Stepwise changes to a minibinder against a Rieske domain-containing protein

The target was a Rieske domain-containing protein from Neopterygii, possibly a single domain of it.

Target sequence: HFAPERASWRLIGPVTGLSTQRCRLVYSSLGHSADVCLFYVKDEFFAMDARCAHSGGPLCEGDIEEADGVLQVFCPWHDYDFDLRTGRSGTSLQQKVHEVKLEDGSVYVKHASRLSLRPFPVDPKS

Starting binder sequence: PLSESEFRAALAFFEAIVARRFARMERRIERARASGSSSARAEIARLRRKFVAWLRKQIARFLRGQ

Here is the predicted structure of the unmutated complex.
């Protein structure tokens, strides 16, 4: 019997390579709705769903700002903000965040799907 | 086609997102001025251009009914 997948630690890549950009799109084997933004800001990694909770805007293209010790990303479509650490918004919206850990020089994200820096092959029949 | 009430709601939403984005730009401009940096004028100009570009996109989206 297949039970629902529970999140497990997914290897993304080496810290040295991943720390060169503020935001990267990480692809999910479940499709674009489950893709992840991996942020690197102030020497820390954060991960959240790549599509804005409001209307699906691309958060990896969003501005990142700091105010009063809080790091936020702003969706480029409607400017909704999300705390990088908690996913909480200044509105009632909540963005799903994912745990990140560094182990042996590599970045891992806890996620219910396979994750890759490269897009997954498109199923010819889907 | 949109009813009068649906159009008014869409317009109110459009106005709200523009106001929110504008307020964010103004806070960034205020910080740039307060920094005392010699690059503050250039940063403020950049922030204004970015807002205008964003606003033009929102106007286009609103006119298409999105």
């Amino acid at each position: 019997h297949f039970a629902p997948e529970r999140a497990s630690w997914r290897l993304i890549g080496p810290v040295t390579g991943l720390s060169t950009q503020r935001c990267r799109l990480v692809y999910s084997s479940l499709g674009h709705s489950a893709d992840v933004c991996l942020f690197y800001v102030k020497d820390e990694f954060f991960a959240m769903d790549a599509r804005c909770a409001h209307s699906g805007g691309p958060l990896c293209e969003g501005d990142i700002e700091e105010a009063d010790g809080v790091l936020q990303v702003f969706c480029p479509w409607h400017d909704y903000d999300f705390d990088l650490r908690t996913g909480r918004s200044g509105t009632s919206l909540q963005q799903k965040v994912h745990e990140v850990k560094l182990e042996d020089g590599s970045v891992y994200v806890k996620h219910a799907s396979r994750l890759s820096l490269r897009p997954f092959p498109v199923d010819p029949k889907s | 086609p949109l009813s009068e009430s649906e159009f008014r709601a869409a317009l109110a939403f459009f106005e709200a997102i523009v106001a929110r984005r504008f307020a964010r730009m103004e806070r960034r401009i205020e910080r740039a001025r307060a920094s005392g940096s010699s690059s503050a004028r250039a940063e403020i100009a950049r922030l204004r251009r970015k807002f205008v570009a964003w606003l033009r996109k929102q106007i286009a989206r609103f006119l298409r009914g999105q």

All structures and binding outcomes described here were computed, not measured.

The first mutant carried I17Q, in binder helix 1, where isoleucine had rested against target H78. Its predicted effect on affinity was strongly detrimental relative to the incumbent, the best design so far and at this point the starting one. The mutant could not be placed on the target with confidence. A polar amide was probably a poor substitute for hydrocarbon against the histidine ring.

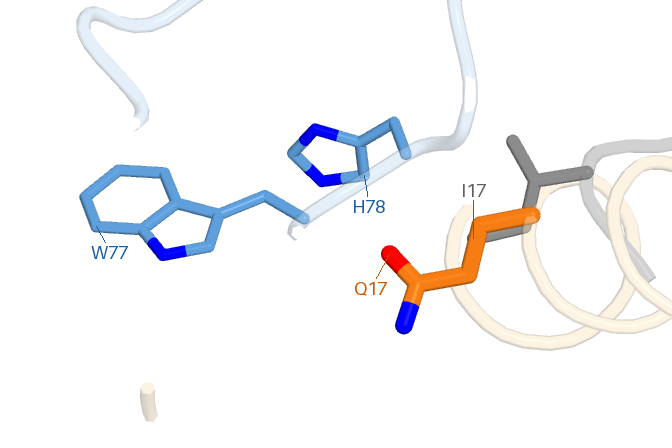
Binder change I17Q near target W77 and H78, with the old side chain in gray, the new one in orange and target residues in blue. Each close-up shows one of several predicted models, with close polar atoms joined by dashes; the text goes by what most predictions agree on, which may be fewer bonds.

F13L altered a helix 1 phenylalanine that lay against target H54 and H78. The modeled complex suggested looser binding than the incumbent's. L13 lost both histidines and only grazed target Y80, so the broad aromatic ring seemed better able to span these two loop residues.

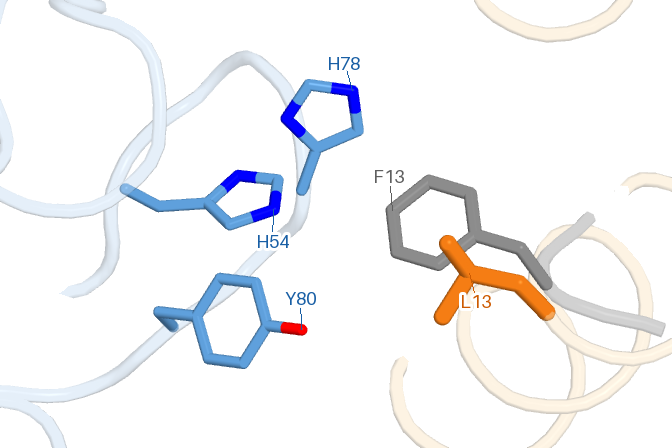
Binder change F13L with target H54, H78 and Y80.

S35E replaced a helix 1 serine that had no lasting contact with the target. Benchmarked against the incumbent, the mutant ranked about equally for predicted binding. The glutamate also stayed clear of the target, presumably too distant for its charge to matter, and was not kept.

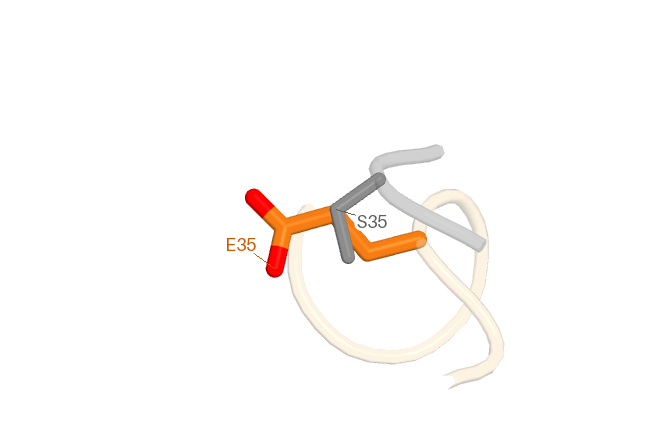
Binder change S35E, with no target residue near enough to show.

I17V removed one carbon from the isoleucine that leaned on target H78. This binder was expected to bind more avidly than the incumbent, and it took over that role. V17 still lay against H78. Together with I17Q, this suggested a preference for a compact nonpolar side chain, although the contacts did not reveal why valine surpassed isoleucine.

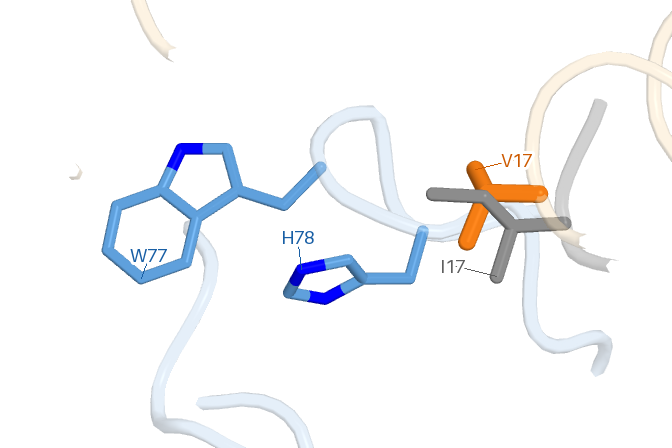
Binder change I17V with target W77 and H78.

R28Q changed a helix 1 arginine that lay along target E65 and formed a salt bridge with it. The mutant was predicted to associate about as readily as the incumbent, so R28 stayed. Q28 still touched E65 and hydrogen-bonded to it, while binder R31 took up a salt bridge to E65 and binder R24 settled against target D63. These neighbors may have made up for the missing charge.

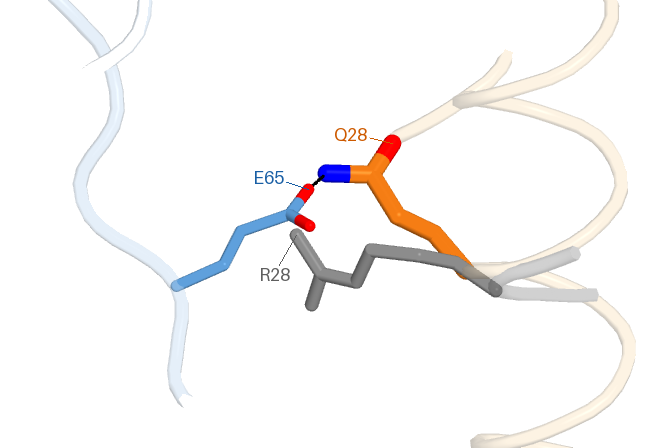
Binder change R28Q with target E65.

S35E was then tried in the V17 background, where the serine again lay away from the target. Essentially no effect on affinity was expected. As before, E35 found no partner on the target, and the serine was retained.

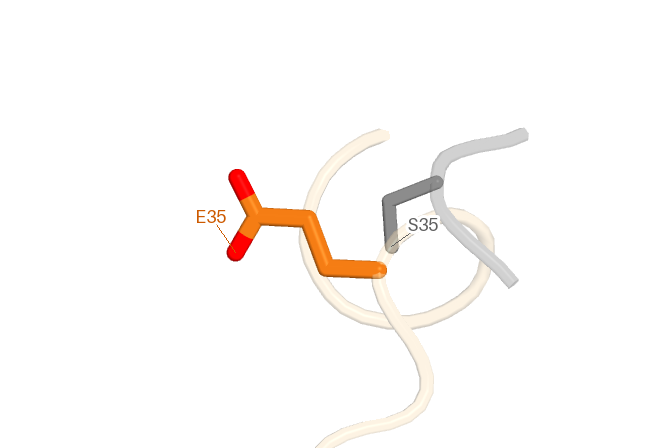
Binder change S35E, with no target residue within drawing range.

One mutant combined R20K in helix 1 with G65E near the end of helix 2. R20 had hydrogen-bonded to the backbone of target H78 and leaned on target Y80, whereas G65 had no stable target contact. Modeling suggested that the pair tightened binding, and both changes entered the incumbent. K20 lay against target D79, hydrogen-bonded to its backbone and formed salt bridges with D79 and D81. Binder R21 lost its salt bridge to D79, binder R24 moved against target D63, and the binder's new E65 stayed off the target. A lysine pairing with two acidic strand residues was a plausible source of the gain, but neither change was tested alone.

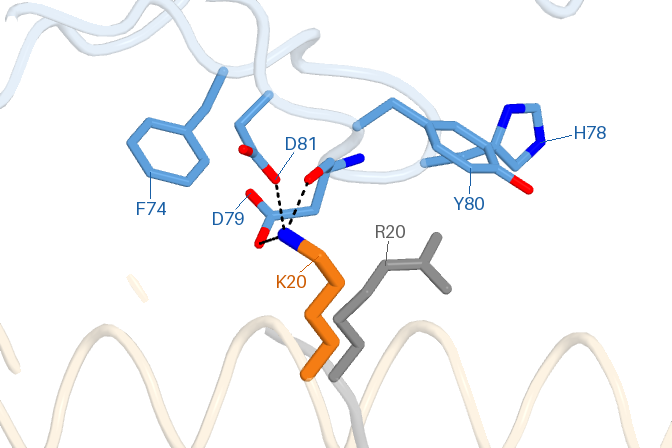
Binder change R20K with target F74, H78, D79, Y80 and D81.

F14Y added a hydroxyl to a helix 1 phenylalanine that did not regularly touch the target. The mutant ranked far below the incumbent for predicted binding. Y14 made no target contact either, but the adjacent F13 lost its hold on target H54 and H78. The hydroxyl may have disturbed the binder's own packing and so displaced F13.

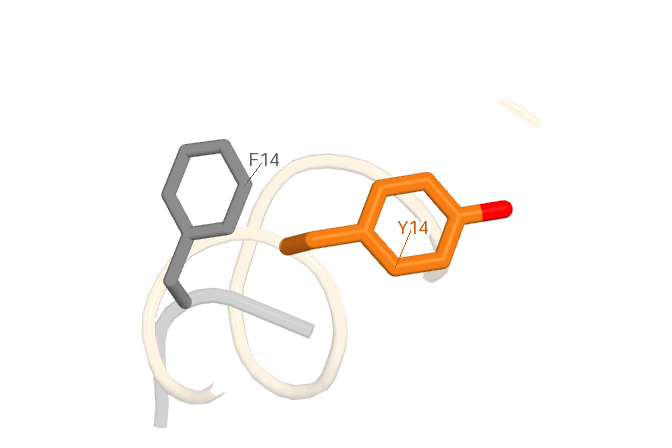
Binder change F14Y, with no target residue close enough to appear.

S38R replaced a serine in the loop between the binder's helices, away from the interface. This binder was expected to bind about as avidly as the incumbent, which was retained. R38 did not reach the target, suggesting that extra positive charge was of little use without an acidic partner nearby.

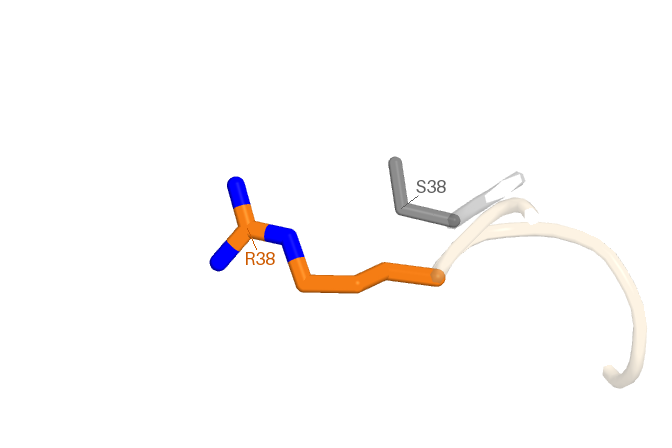
Binder change S38R, with no target residue near enough to show.

A10L enlarged a helix 1 alanine that had no persistent target contact. The mutant was predicted to associate far less readily than the incumbent. L10 gained no contact, and binder F13, one helical turn away, lost target H54. The added bulk may have crowded the region that positioned F13.

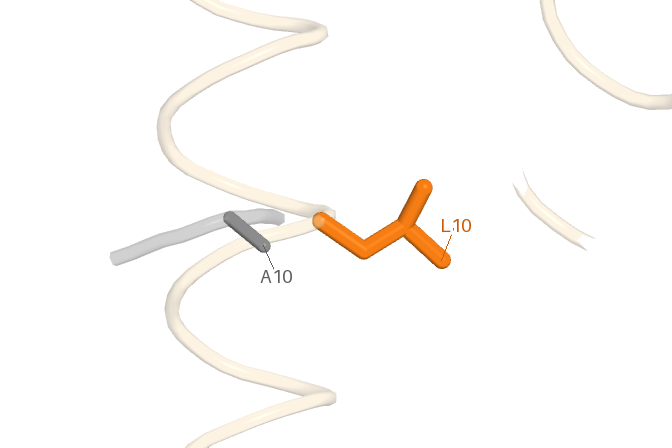
Binder change A10L, with the old binder laid onto the new pose and no target residue within drawing range.

F14Y and S38R were next combined, at two binder positions that had both lain off the target. The computed effect on affinity was strongly detrimental, and no reliable binding arrangement emerged. F14Y was the likely cause, since on its own it had produced a large predicted loss while S38R had been neutral.

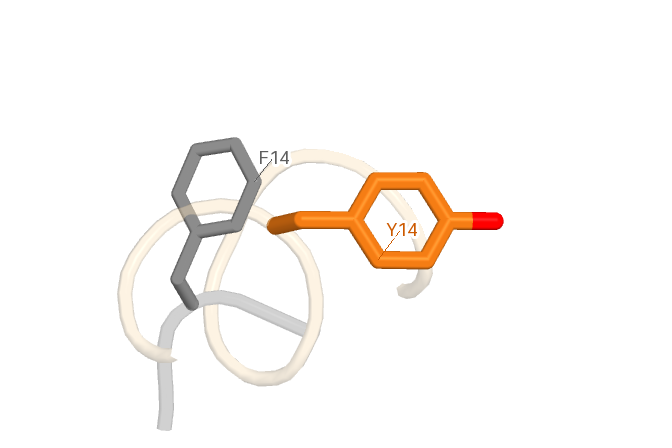
Binder change F14Y in the double mutant, with no target residue close enough to appear.

R21V and R28L replaced two helix 1 arginines. In the incumbent, R21 formed a salt bridge with target D63 and lay against D79, while R28 lay along target E65 and paired with its charge. The model suggested much looser binding, and the position of the binder became uncertain. Nonpolar side chains facing these carboxylates probably removed favorable charge pairing and, unlike the earlier Q28, could offer no hydrogen bond in its place. The share of each change was unknown.

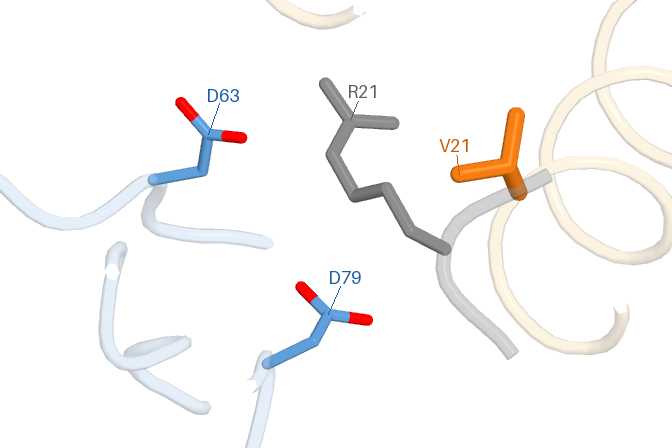
Binder change R21V with target D63 and D79, the mutant laid onto the earlier design's pose.

K50Y and W54L altered helix 2, where K50 formed a salt bridge with target D63 and W54 hydrogen-bonded to the backbone of target P76. Against the incumbent, this mutant ranked far lower for predicted binding. It sat differently on the target, with Y50 brushing P76 and D79, and L54 resting on H78 and D79. Losing the lysine's charge and the indole's hydrogen bond together may have freed helix 2 to shift, though their effects were not separated.

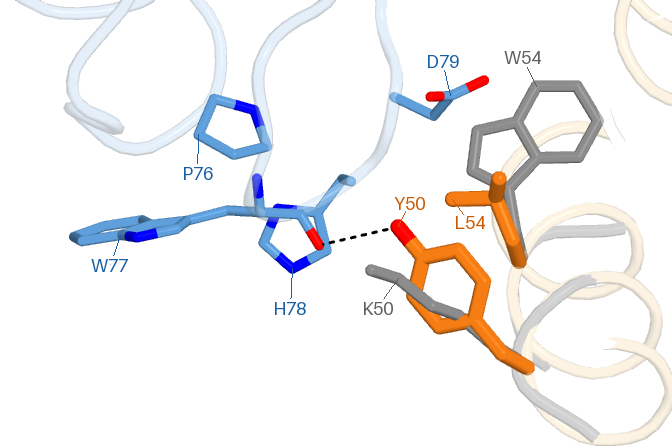
Binder changes W54L and K50Y with target P76, W77, H78 and D79, the old binder laid onto the new pose.

K20I and R61V changed one residue in each helix. K20 had engaged target D79 and D81, including the D79 backbone, and R61 had lain against target W77. This binder was expected to bind far less avidly than the incumbent, and it yielded no dependable model of the complex. Isoleucine could not form salt bridges, and valine was probably too short to reach the tryptophan. Either loss, or both, could have been responsible.

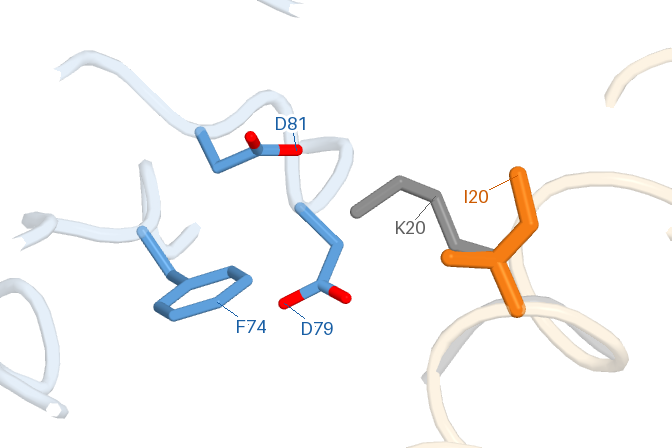
Binder change K20I with target F74, D79 and D81, the mutant laid onto the earlier design's pose.

V52A trimmed a helix 2 valine that made no sustained contact with the target. The mutant was predicted to associate about as readily as the incumbent and was not carried forward. A52 also lay off the interface, and the lost bulk was apparently dispensable.

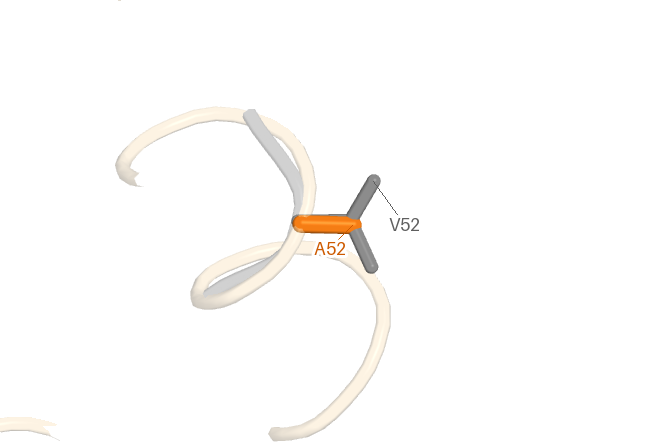
Binder change V52A, with no target residue near enough to show.

Q58L replaced a helix 2 glutamine that had hydrogen-bonded to the backbone of target W77 in the starting design, but in the incumbent only skimmed P76 and W77. The predicted effect on affinity was beneficial, and the mutant became the incumbent. L58 lightly touched target W77 and H78. Binder K20 no longer rested against target D79, but kept its hydrogen bond and salt bridges. Leucine may have suited the nearby rings, or stabilized the helix, better than an amide with no bonding partner, but such light contacts did not settle the reason.

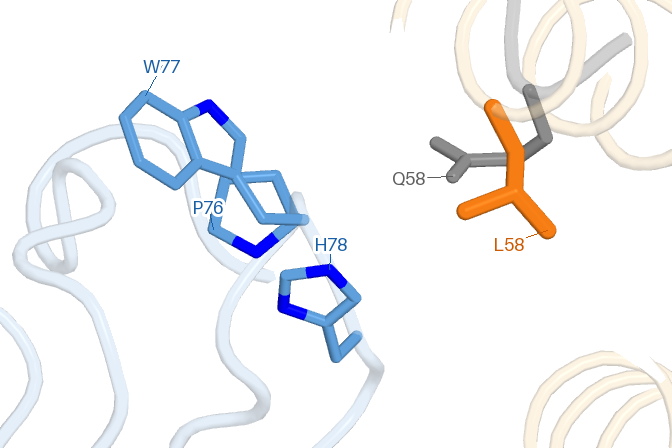
Binder change Q58L with target P76, W77 and H78.

S5E introduced a negative charge near the start of helix 1, at a serine with no regular target contact. Modeling suggested little change in binding, and the incumbent stood. E5 likewise stayed away from the target, which probably explained the indifference.

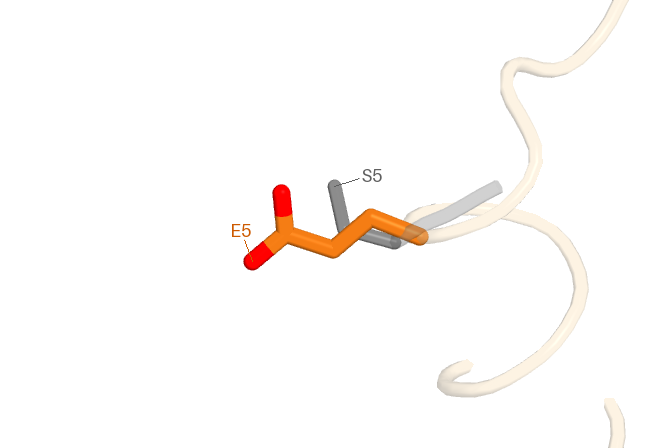
Binder change S5E, with no target residue within drawing range.

F13V and K20Y altered two helix 1 residues, the phenylalanine lying against target H54 and H78 and the lysine bonded to target D79 and D81. The mutant ranked far below the incumbent for predicted binding and could not be positioned reliably. Given the earlier result with F13L, the still smaller valine probably covered the histidines poorly, while tyrosine lacked the charge to pair with the aspartates. The contribution of each remained unresolved.

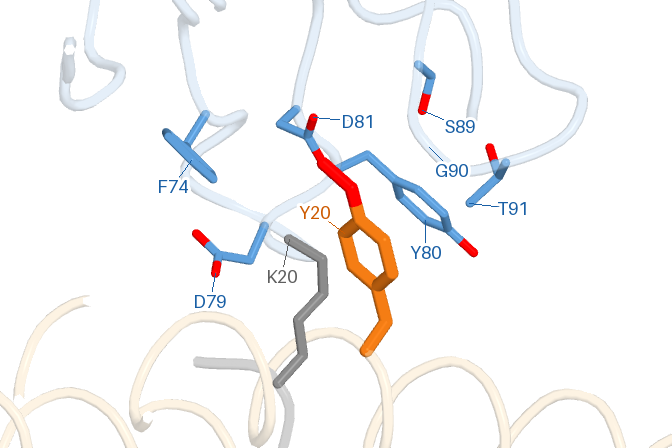
Binder change K20Y with target F74, D79, Y80, D81, S89, G90 and T91.

V17E placed a carboxylate at the helix 1 position where valine rested on target H78. This binder was expected to bind far less avidly than the incumbent, and no trustworthy complex was obtained. As with glutamine, a polar group seemed ill suited to this contact, and repulsion from nearby target D79 may have added to the cost.

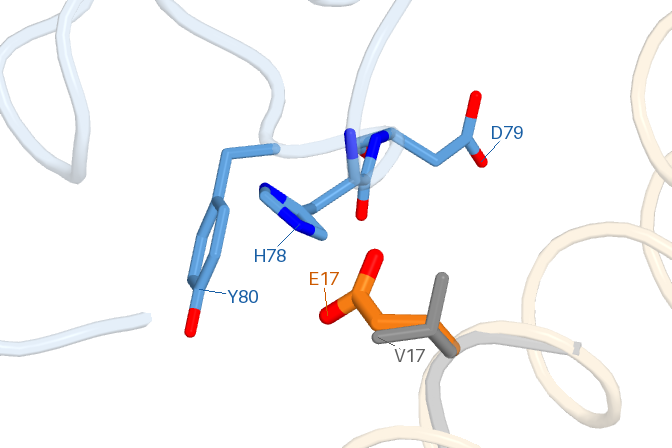
Binder change V17E with target H78, D79 and Y80, the mutant laid onto the earlier design's pose.

The best design overall carried I17V, R20K, Q58L and G65E. It ranked far above the starting design for predicted binding, and its interface was modeled with confidence.

Final binder sequence: PLSESEFRAALAFFEAVVAKRFARMERRIERARASGSSSARAEIARLRRKFVAWLRKLIARFLREQ

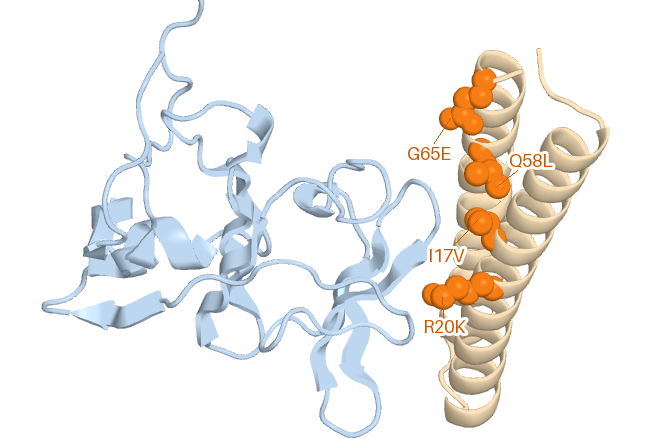
The whole final complex, with the target in pale blue, the binder in pale orange and side chains that differ from the start as orange spheres.

The predictions favored a binder that met the target's ring-rich loops with nonpolar side chains and its acidic strands with positive ones. At the loops, they favored an aromatic F13 against target H54 and H78, and a compact nonpolar residue at binder position 17 against H78, with valine preferred to isoleucine. Leucine was preferred to glutamine at position 58, on the edge of this patch. Binder W54 hydrogen-bonded to the backbone of target P76, and binder R61 lay against target W77 and bonded to its backbone, although neither was changed on its own.

On the strands, the favored design paired binder K20 with target D79 and D81, R24 with D63, E65 and D79, R28 with E65, and K50 with D63. Binder R21 also rested against target D79, and R24, which was never varied, against target F74. Position 28 tolerated a hydrogen-bonding glutamine, but every double mutant that put a hydrophobic or aromatic residue in place of one of these basic side chains had much weaker predicted binding.

The predictions also argued against polar or acidic residues at binder position 17, smaller aliphatic ones at 13, and leucine at 10 or tyrosine at 14, both of which appeared to unseat F13 without touching the target themselves. The changes tried at positions 5, 35, 38 and 52, away from the interface, made little predicted difference.